Student: The target is an HPt domain-containing protein from Salinimonas: MVDMTKVPECELSRRLGGDSTLVRKLLCRFSANLPILIVRLSLAIKSNDASRAKSQITMLEEVAKSIGAADLEDQLSMLRVQLADLPAENPGLLQTDVETIAVNFRQHLEKRFAITPEDRPDSTVL

The starting nanobody, numbered sequentially along its chain, is: QVQLQESGGGLVQPGGSLRLSCAASGTISRIGLDGWYRQAPGKERELVASIALFGGTIYAESVEGRFTISRDNVKNTLYLQMNSLKPEDTAMYYCRDPLSGSWGQGTQVTVSS

Predicted structure:
Amino acid sequence: MVDMTKVPECELSRRLGGDSTLVRKLLCRFSANLPILIVRLSLAIKSNDASRAKSQITMLEEVAKSIGAADLEDQLSMLRVQLADLPAENPGLLQTDVETIAVNFRQHLEKRFAITPEDRPDSTVL
Amino acid sequence: QVQLQESGGGLVQPGGSLRLSCAASGTISRIGLDGWYRQAPGKERELVASIALFGGTIYAESVEGRFTISRDNVKNTLYLQMNSLKPEDTAMYYCRDPLSGSWGQGTQVTVSS
Repeated sequence: MVDMTKVPECELSRRLGGDSTLVRKLLCRFSANLPILIVRLSLAIKSNDASRAKSQITMLEEVAKSIGAADLEDQLSMLRVQLADLPAENPGLLQTDVETIAVNFRQHLEKRFAITPEDRPDSTVL
Repeated sequence: QVQLQESGGGLVQPGGSLRLSCAASGTISRIGLDGWYRQAPGKERELVASIALFGGTIYAESVEGRFTISRDNVKNTLYLQMNSLKPEDTAMYYCRDPLSGSWGQGTQVTVSS
């Protein structure tokens, strides 16, 4: 039986002094905002805004690193590398990858941190 | 460390076909090889074909419909089937391991009468 009030050891947990309530609150907020972040990334790719797309992928890489999601970190790094190589006239070619990475991110949060859409924290911005 | 070896290049007449292979050995990322690139003399290296992370394929406009990329993850081998070859396809062809940044030595493809 997994204790749903505990969070896995990870960089984020260590930085927050093992405060599981704070870790969970921050990750629930991230999970709630993830759809907006993915839309922004998709728009940056479609508009050929390489600087914004790289910045948004890098931020997601840092989150994946902080929660110990090595597979997600690798997926995001490959997306960033492939995006840098795409011809300008084909901006939407990686859209399936973006959407799949978003699903994988949500699944990691659910499986490792017990965060689901029903667990969203009280947020005045949503 | 990853080691990459391209093969299958050669001299071929216009309209001909070649199949390139890139064999990876050593420690490669869980994601594997991402694509084929080419560099003609005096030009920058350009993407020819890539396999997106989750199975889709990406082709440069100049080769779409003529080239087919595929990957064998068991053998850690990336392939490029090149049909209906044209003189402008003449180049050194390379594969890459994207996460390590490693390139192979390349294989020359020359299309001429």

Every structure and binding outcome here is a computed prediction, not a measurement.

The first trial is P98A in the binder's CDR3, where proline rests against target M78. What happens?

Tutor: Predicted binding is stronger, and this design becomes the template. A98 touches target V81. Alanine is smaller and less constrained than proline, which may let the loop settle against this hydrophobic stretch of helix.

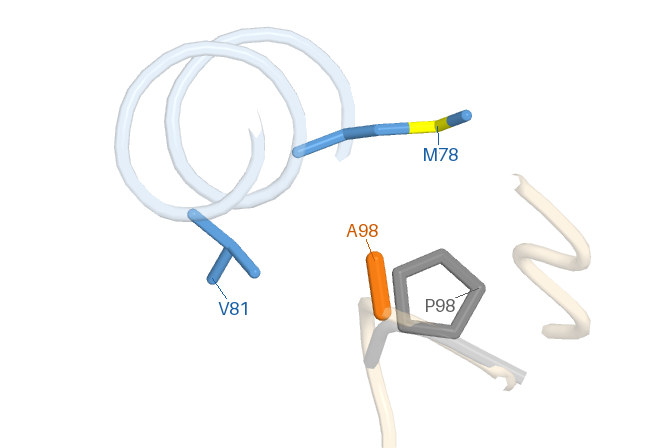
P98A beside target M78 and V81, with the old side chain gray, the new one orange and target residues blue. Throughout, dashed lines are the polar contacts of just the one model drawn; the text follows the consensus of the predictions, so the two can differ.

Student: What about A52K in CDR2? The alanine only grazes target Q82, L94 and D97.

Tutor: It strengthens predicted binding and joins the template. K52 lies along target L94 and D97 and hydrogen-bonds to the backbone of L93. Lysine probably spans a gap that alanine leaves open. Binder L53 and F54 also gain contact with target I101, although F54 loses its backbone hydrogen bond to D97.

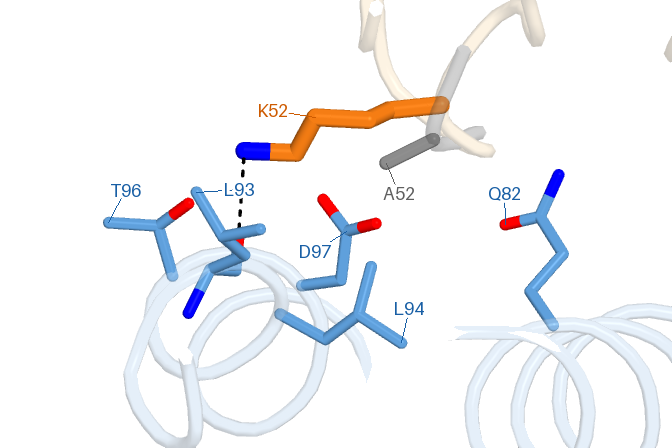
A52K with target Q82, L93, L94, T96 and D97.

Student: In CDR1, I31 contacts target D74, Q75 and M78. How does I31L fare?

Tutor: Predicted binding is about the same, so I31 stays. Leucine keeps D74 and M78 but leaves Q75, and binder D34 and S50 lose their hydrogen bonds to target Q82. Either hydrophobic shape seems adequate here.

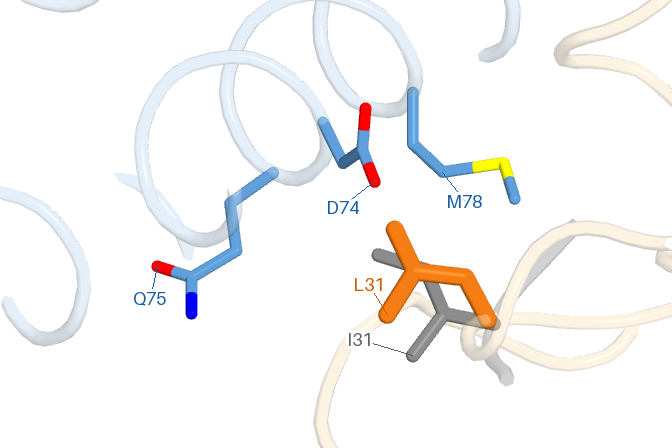
I31L with target D74, Q75 and M78.

Student: And G101R in CDR3, where glycine has no consistent contact with the target?

Tutor: There is little change in predicted binding, and the template keeps glycine. The arginine ends up near target R80, another positive charge, and finds no favorable partner of its own.

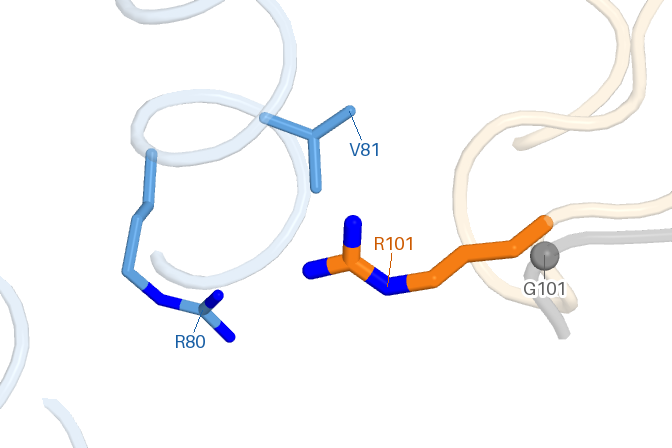
G101R with target R80 and V81.

Student: Binder K52 bonds to the target's L93 backbone and lies against L94 and D97. What does K52G do?

Tutor: Predicted binding is much weaker, with no reliable placement of the nanobody, so K52 stays. Glycine removes the side chain behind those contacts and may also loosen CDR2.

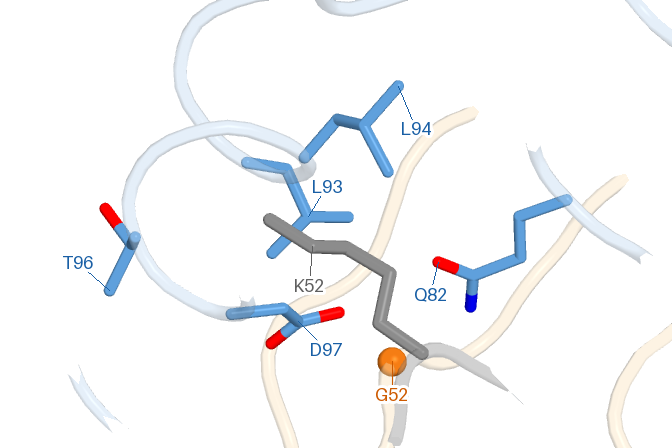
K52G with target Q82, L93, L94, T96 and D97.

Student: Next is F54Y in CDR2. The phenylalanine sits against target Q75, D97, T100 and I101.

Tutor: Predicted binding holds level, and F54 remains. Tyrosine keeps D97 and T100, hydrogen-bonds to Q75 and N104, and gives up I101. The polar gains may simply offset the lost hydrophobic contact.

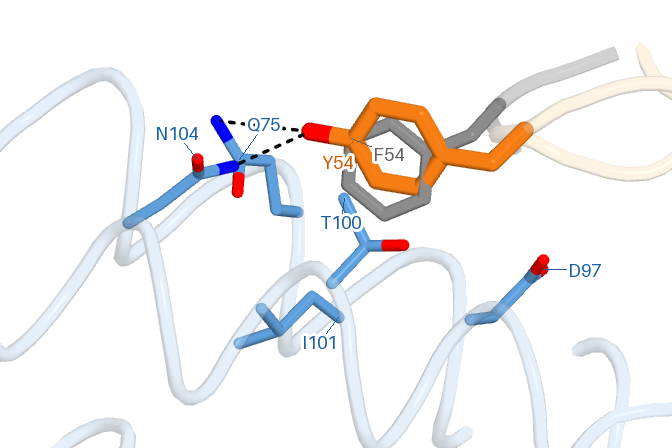
F54Y with target Q75, D97, T100, I101 and N104.

Student: What about L99V in CDR3, where leucine touches target D74, S77 and M78?

Tutor: Weaker binding is predicted, so the template keeps L99. Valine still meets D74 and M78 but no longer S77, suggesting that leucine's extra reach helps cover this helix.

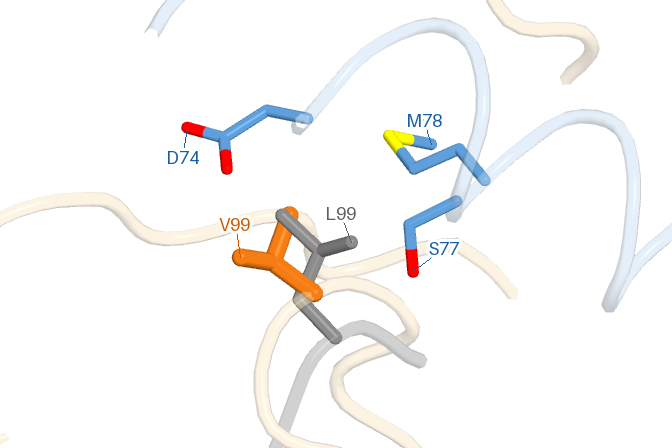
L99V with target D74, S77 and M78.

Student: Now R30G+A98V. In the template, R30 of CDR1 has no stable contact, while A98 touches target M78 and V81.

Tutor: The pair makes predicted binding much weaker and is dropped. No dependable binding geometry emerges. Valine could crowd the helix, or glycine could unsettle CDR1, but the effects cannot be separated.

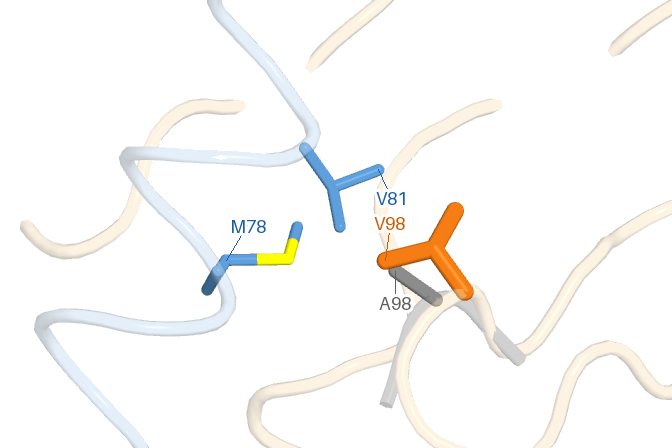
A98V with target M78 and V81.

Student: What if F54E replaces the ring lying against target Q75, D97, T100 and I101?

Tutor: Predicted binding becomes much weaker, the complex is uncertain, and F54 stays. Glutamate would remove the aromatic surface and bring a negative charge near D97, both plausible penalties.

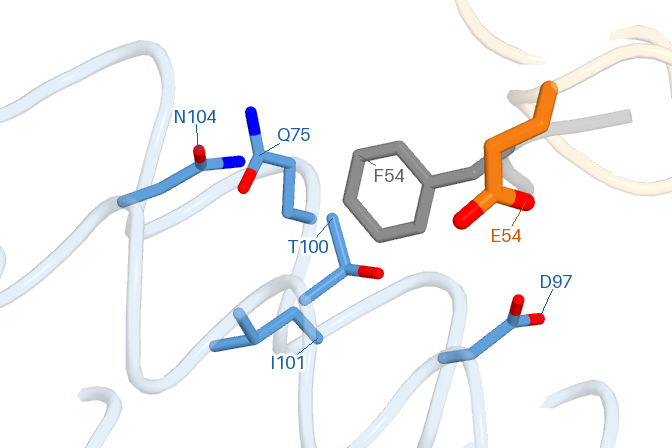
F54E laid onto the template's pose, with target Q75, D97, T100, I101 and N104.

Student: And F54L, at that same patch of target Q75, D97, T100 and I101?

Tutor: Here too predicted binding is much weaker, without a trustworthy pose, and the template is unchanged. Hydrophobicity alone appears insufficient. Since tyrosine is tolerated, a broad, flat ring probably matters.

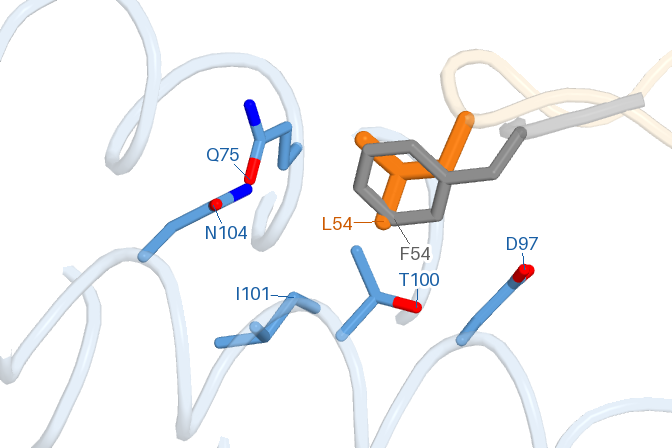
F54L with target Q75, D97, T100, I101 and N104.

Student: In CDR1, G32 only brushes target M78. What comes of G32F?

Tutor: Predicted binding is stronger, and F32 enters the template. Its ring rests on M78, probably covering methionine surface that glycine leaves exposed. Binder R96 gains contact with target V81 as A98 loses it, while binder S50 loses its bond to Q82 and L53 leaves I101.

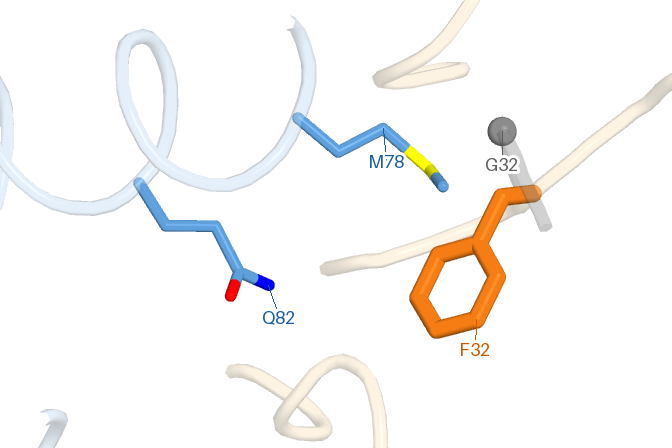
G32F with target M78 and Q82.

Student: How about K52L, replacing the lysine that engages the target's L93 backbone, L94 and D97?

Tutor: That gives much weaker predicted binding and no settled pose, so lysine stays. Leucine is shorter, branched and unable to hydrogen-bond through its side chain, which suggests this site needs more than nonpolar bulk.

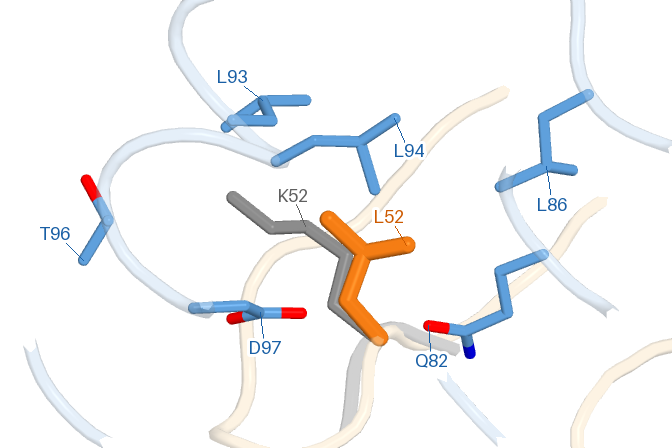
K52L with target Q82, L86, L93, L94, T96 and D97.

Student: Then F54H, where phenylalanine contacts target Q75, D97, T100 and I101?

Tutor: Predicted binding is much weaker, and F54 is retained. The nanobody shifts, with histidine touching target L93 and T96 and hydrogen-bonding to D97. Binder K52 loses its L93 bond and forms a salt bridge with target E89. A smaller, more polar ring apparently cannot hold the original arrangement.

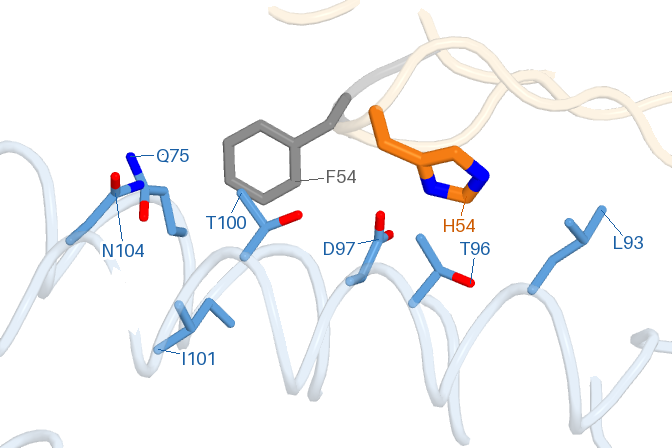
F54H with target Q75, L93, T96, D97, T100, I101 and N104.

Student: What about K52H+I58Y in CDR2? K52 engages the target's L93 backbone, L94 and D97, and I58 touches L93.

Tutor: Much weaker binding is predicted, and neither is kept. H52 contacts target Q82, L93 and L94 and hydrogen-bonds to D97, while Y58 bonds to E89 and touches N90. However, binder D34 and I51 lose their hydrogen bonds to Q82, and Y37 loses its packing against D85. Those losses may outweigh the gains, though neither substitution can be singled out.

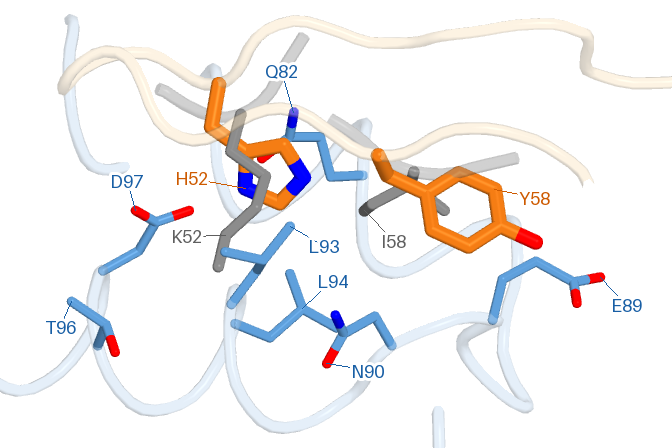
K52H+I58Y with target Q82, E89, N90, L93, L94, T96 and D97.

Student: F54L comes up again, now with binder F32 present. The ring still meets target Q75, D97, T100 and I101.

Tutor: Once more predicted binding is much weaker, with no convincing placement, so F54 stays. The added contact at M78 does not seem to compensate for losing this ring.

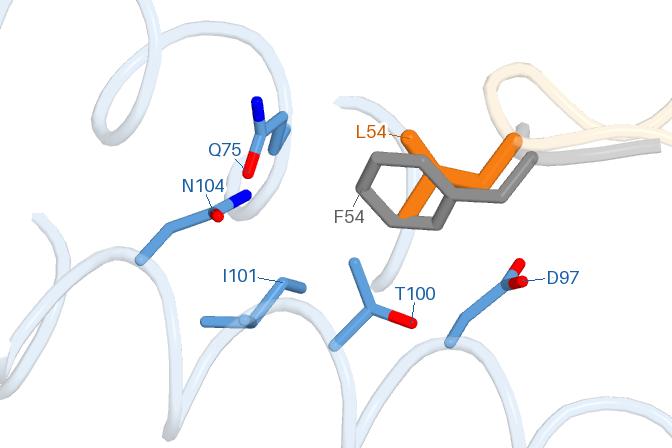
F54L in the F32 template, with target Q75, D97, T100, I101 and N104.

Student: Next is L53I+G101R. L53 in CDR2 touches target Q75 and M78, and G101 has no lasting contact.

Tutor: Together they make predicted binding stronger, and both join the template. I53 nestles against target M78 and L79, with a backbone hydrogen bond to D97. R101 hydrogen-bonds to the side chain and backbone of S77 and touches V81, though it remains near R80. Both sets of contacts could help. G101R alone was neutral on an earlier template, but L53I never appears alone, so the credit belongs to the pair.

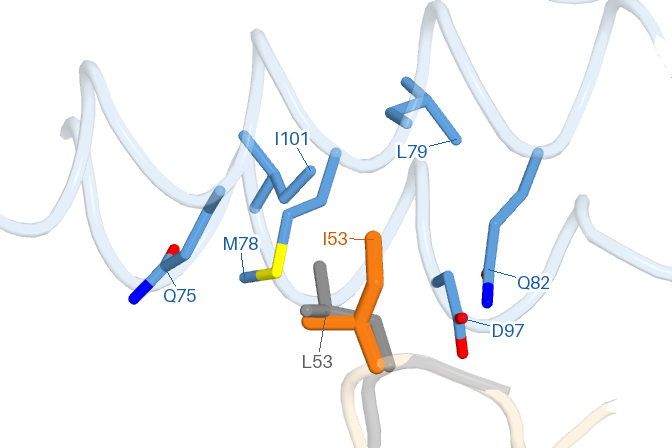
L53I with target Q75, M78, L79, Q82, D97 and I101.

Student: And K52P+R101Y? K52 now bonds to target T96 as well as the L93 backbone, and touches L94 and D97. R101 bonds to S77 and touches V81, near R80.

Tutor: Predicted binding turns much weaker, no credible pose appears, and the pair is discarded. Proline cannot reproduce lysine's reach and may distort CDR2, while tyrosine may lose the S77 bonds. Their separate costs are unknown.

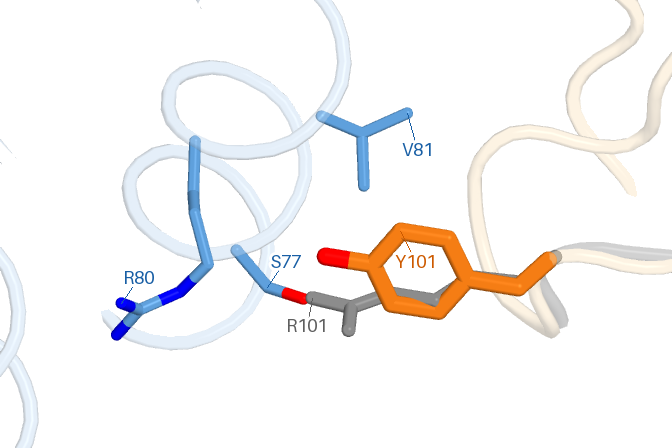
R101Y laid onto the template's pose, with target S77, R80 and V81.

Student: What does K52G do on this template, where lysine engages target L93, L94, T96 and D97?

Tutor: Predicted binding is again much weaker, so K52 remains. Glycine only skims L93 and D97, and the nanobody moves. Some contacts form elsewhere, but binder D34 loses its bond to target Q82 and Y37 loses its hold on D85. The lysine probably helps position the whole interface.

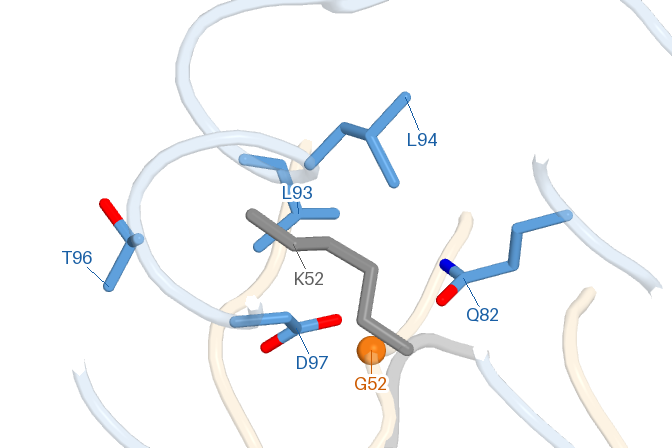
K52G in the I53 and R101 template, with target Q82, L93, L94, T96 and D97.

Student: What about I53W? The isoleucine contacts target M78 and L79, and its backbone bonds to D97.

Tutor: It leaves predicted binding much weaker, and I53 stays. Tryptophan touches Q75 and M78 but not L79, and its backbone bonds to Q82 instead. Binder K52 gains a salt bridge with D97, but R96 leaves V81 and R101 loses a bond to S77. The bulky ring may fit poorly enough to disturb CDR3's contacts.

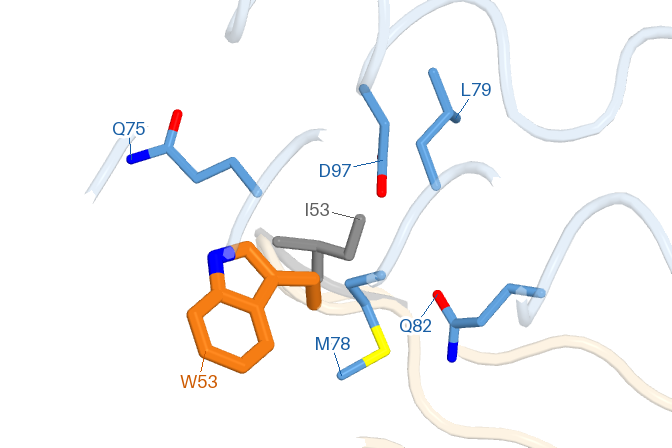
I53W with target Q75, M78, L79, Q82 and D97.

Student: Which design is best overall?

Tutor: The one carrying G32F+A52K+L53I+P98A+G101R. Its predicted binding is much stronger than the starting nanobody's, and its interface is modelled with confidence.

Its sequence is: QVQLQESGGGLVQPGGSLRLSCAASGTISRIFLDGWYRQAPGKERELVASIKIFGGTIYAESVEGRFTISRDNVKNTLYLQMNSLKPEDTAMYYCRDALSRSWGQGTQVTVSS

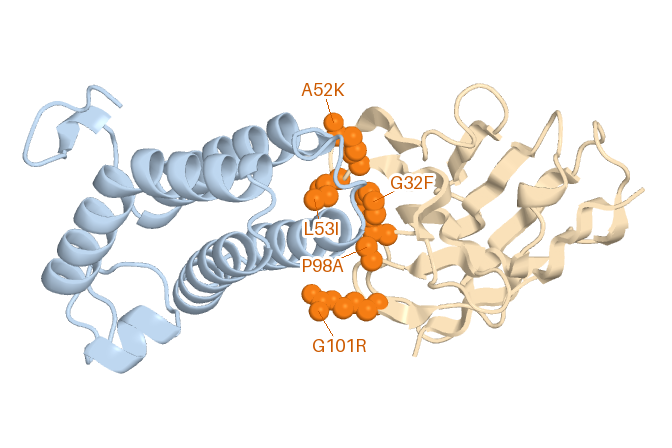
The whole final complex, with the target pale blue, the binder pale orange and side chains that differ from the start as orange spheres.

Student: So what does this target want from a binder?

Tutor: The predictions favor hydrophobic cover around target M78, supplied by binder F32, I53, A98 and L99. Position 53 suits a medium aliphatic side chain, and 99 prefers leucine to valine. At 98, alanine does better than proline.

On the target's other contacted helix, they favor lysine at binder 52, long enough to lie along L94 and D97 and polar enough to bond to L93 and T96. Binder 54 needs phenylalanine or tyrosine against D97 and T100.

Polar contacts complete the modelled interface: binder D34 and the I51 backbone with target Q82, framework Y37 and CDR3 R96 with D85, and R30 with D74. Binder R101 adds bonds to S77, though its gain appears only together with I53.

The predictions argue against glycine or leucine at 52, glutamate, leucine or histidine at 54, and tryptophan at 53. New hydrogen bonds or salt bridges are no guarantee of stronger predicted binding when established contacts are lost to make them.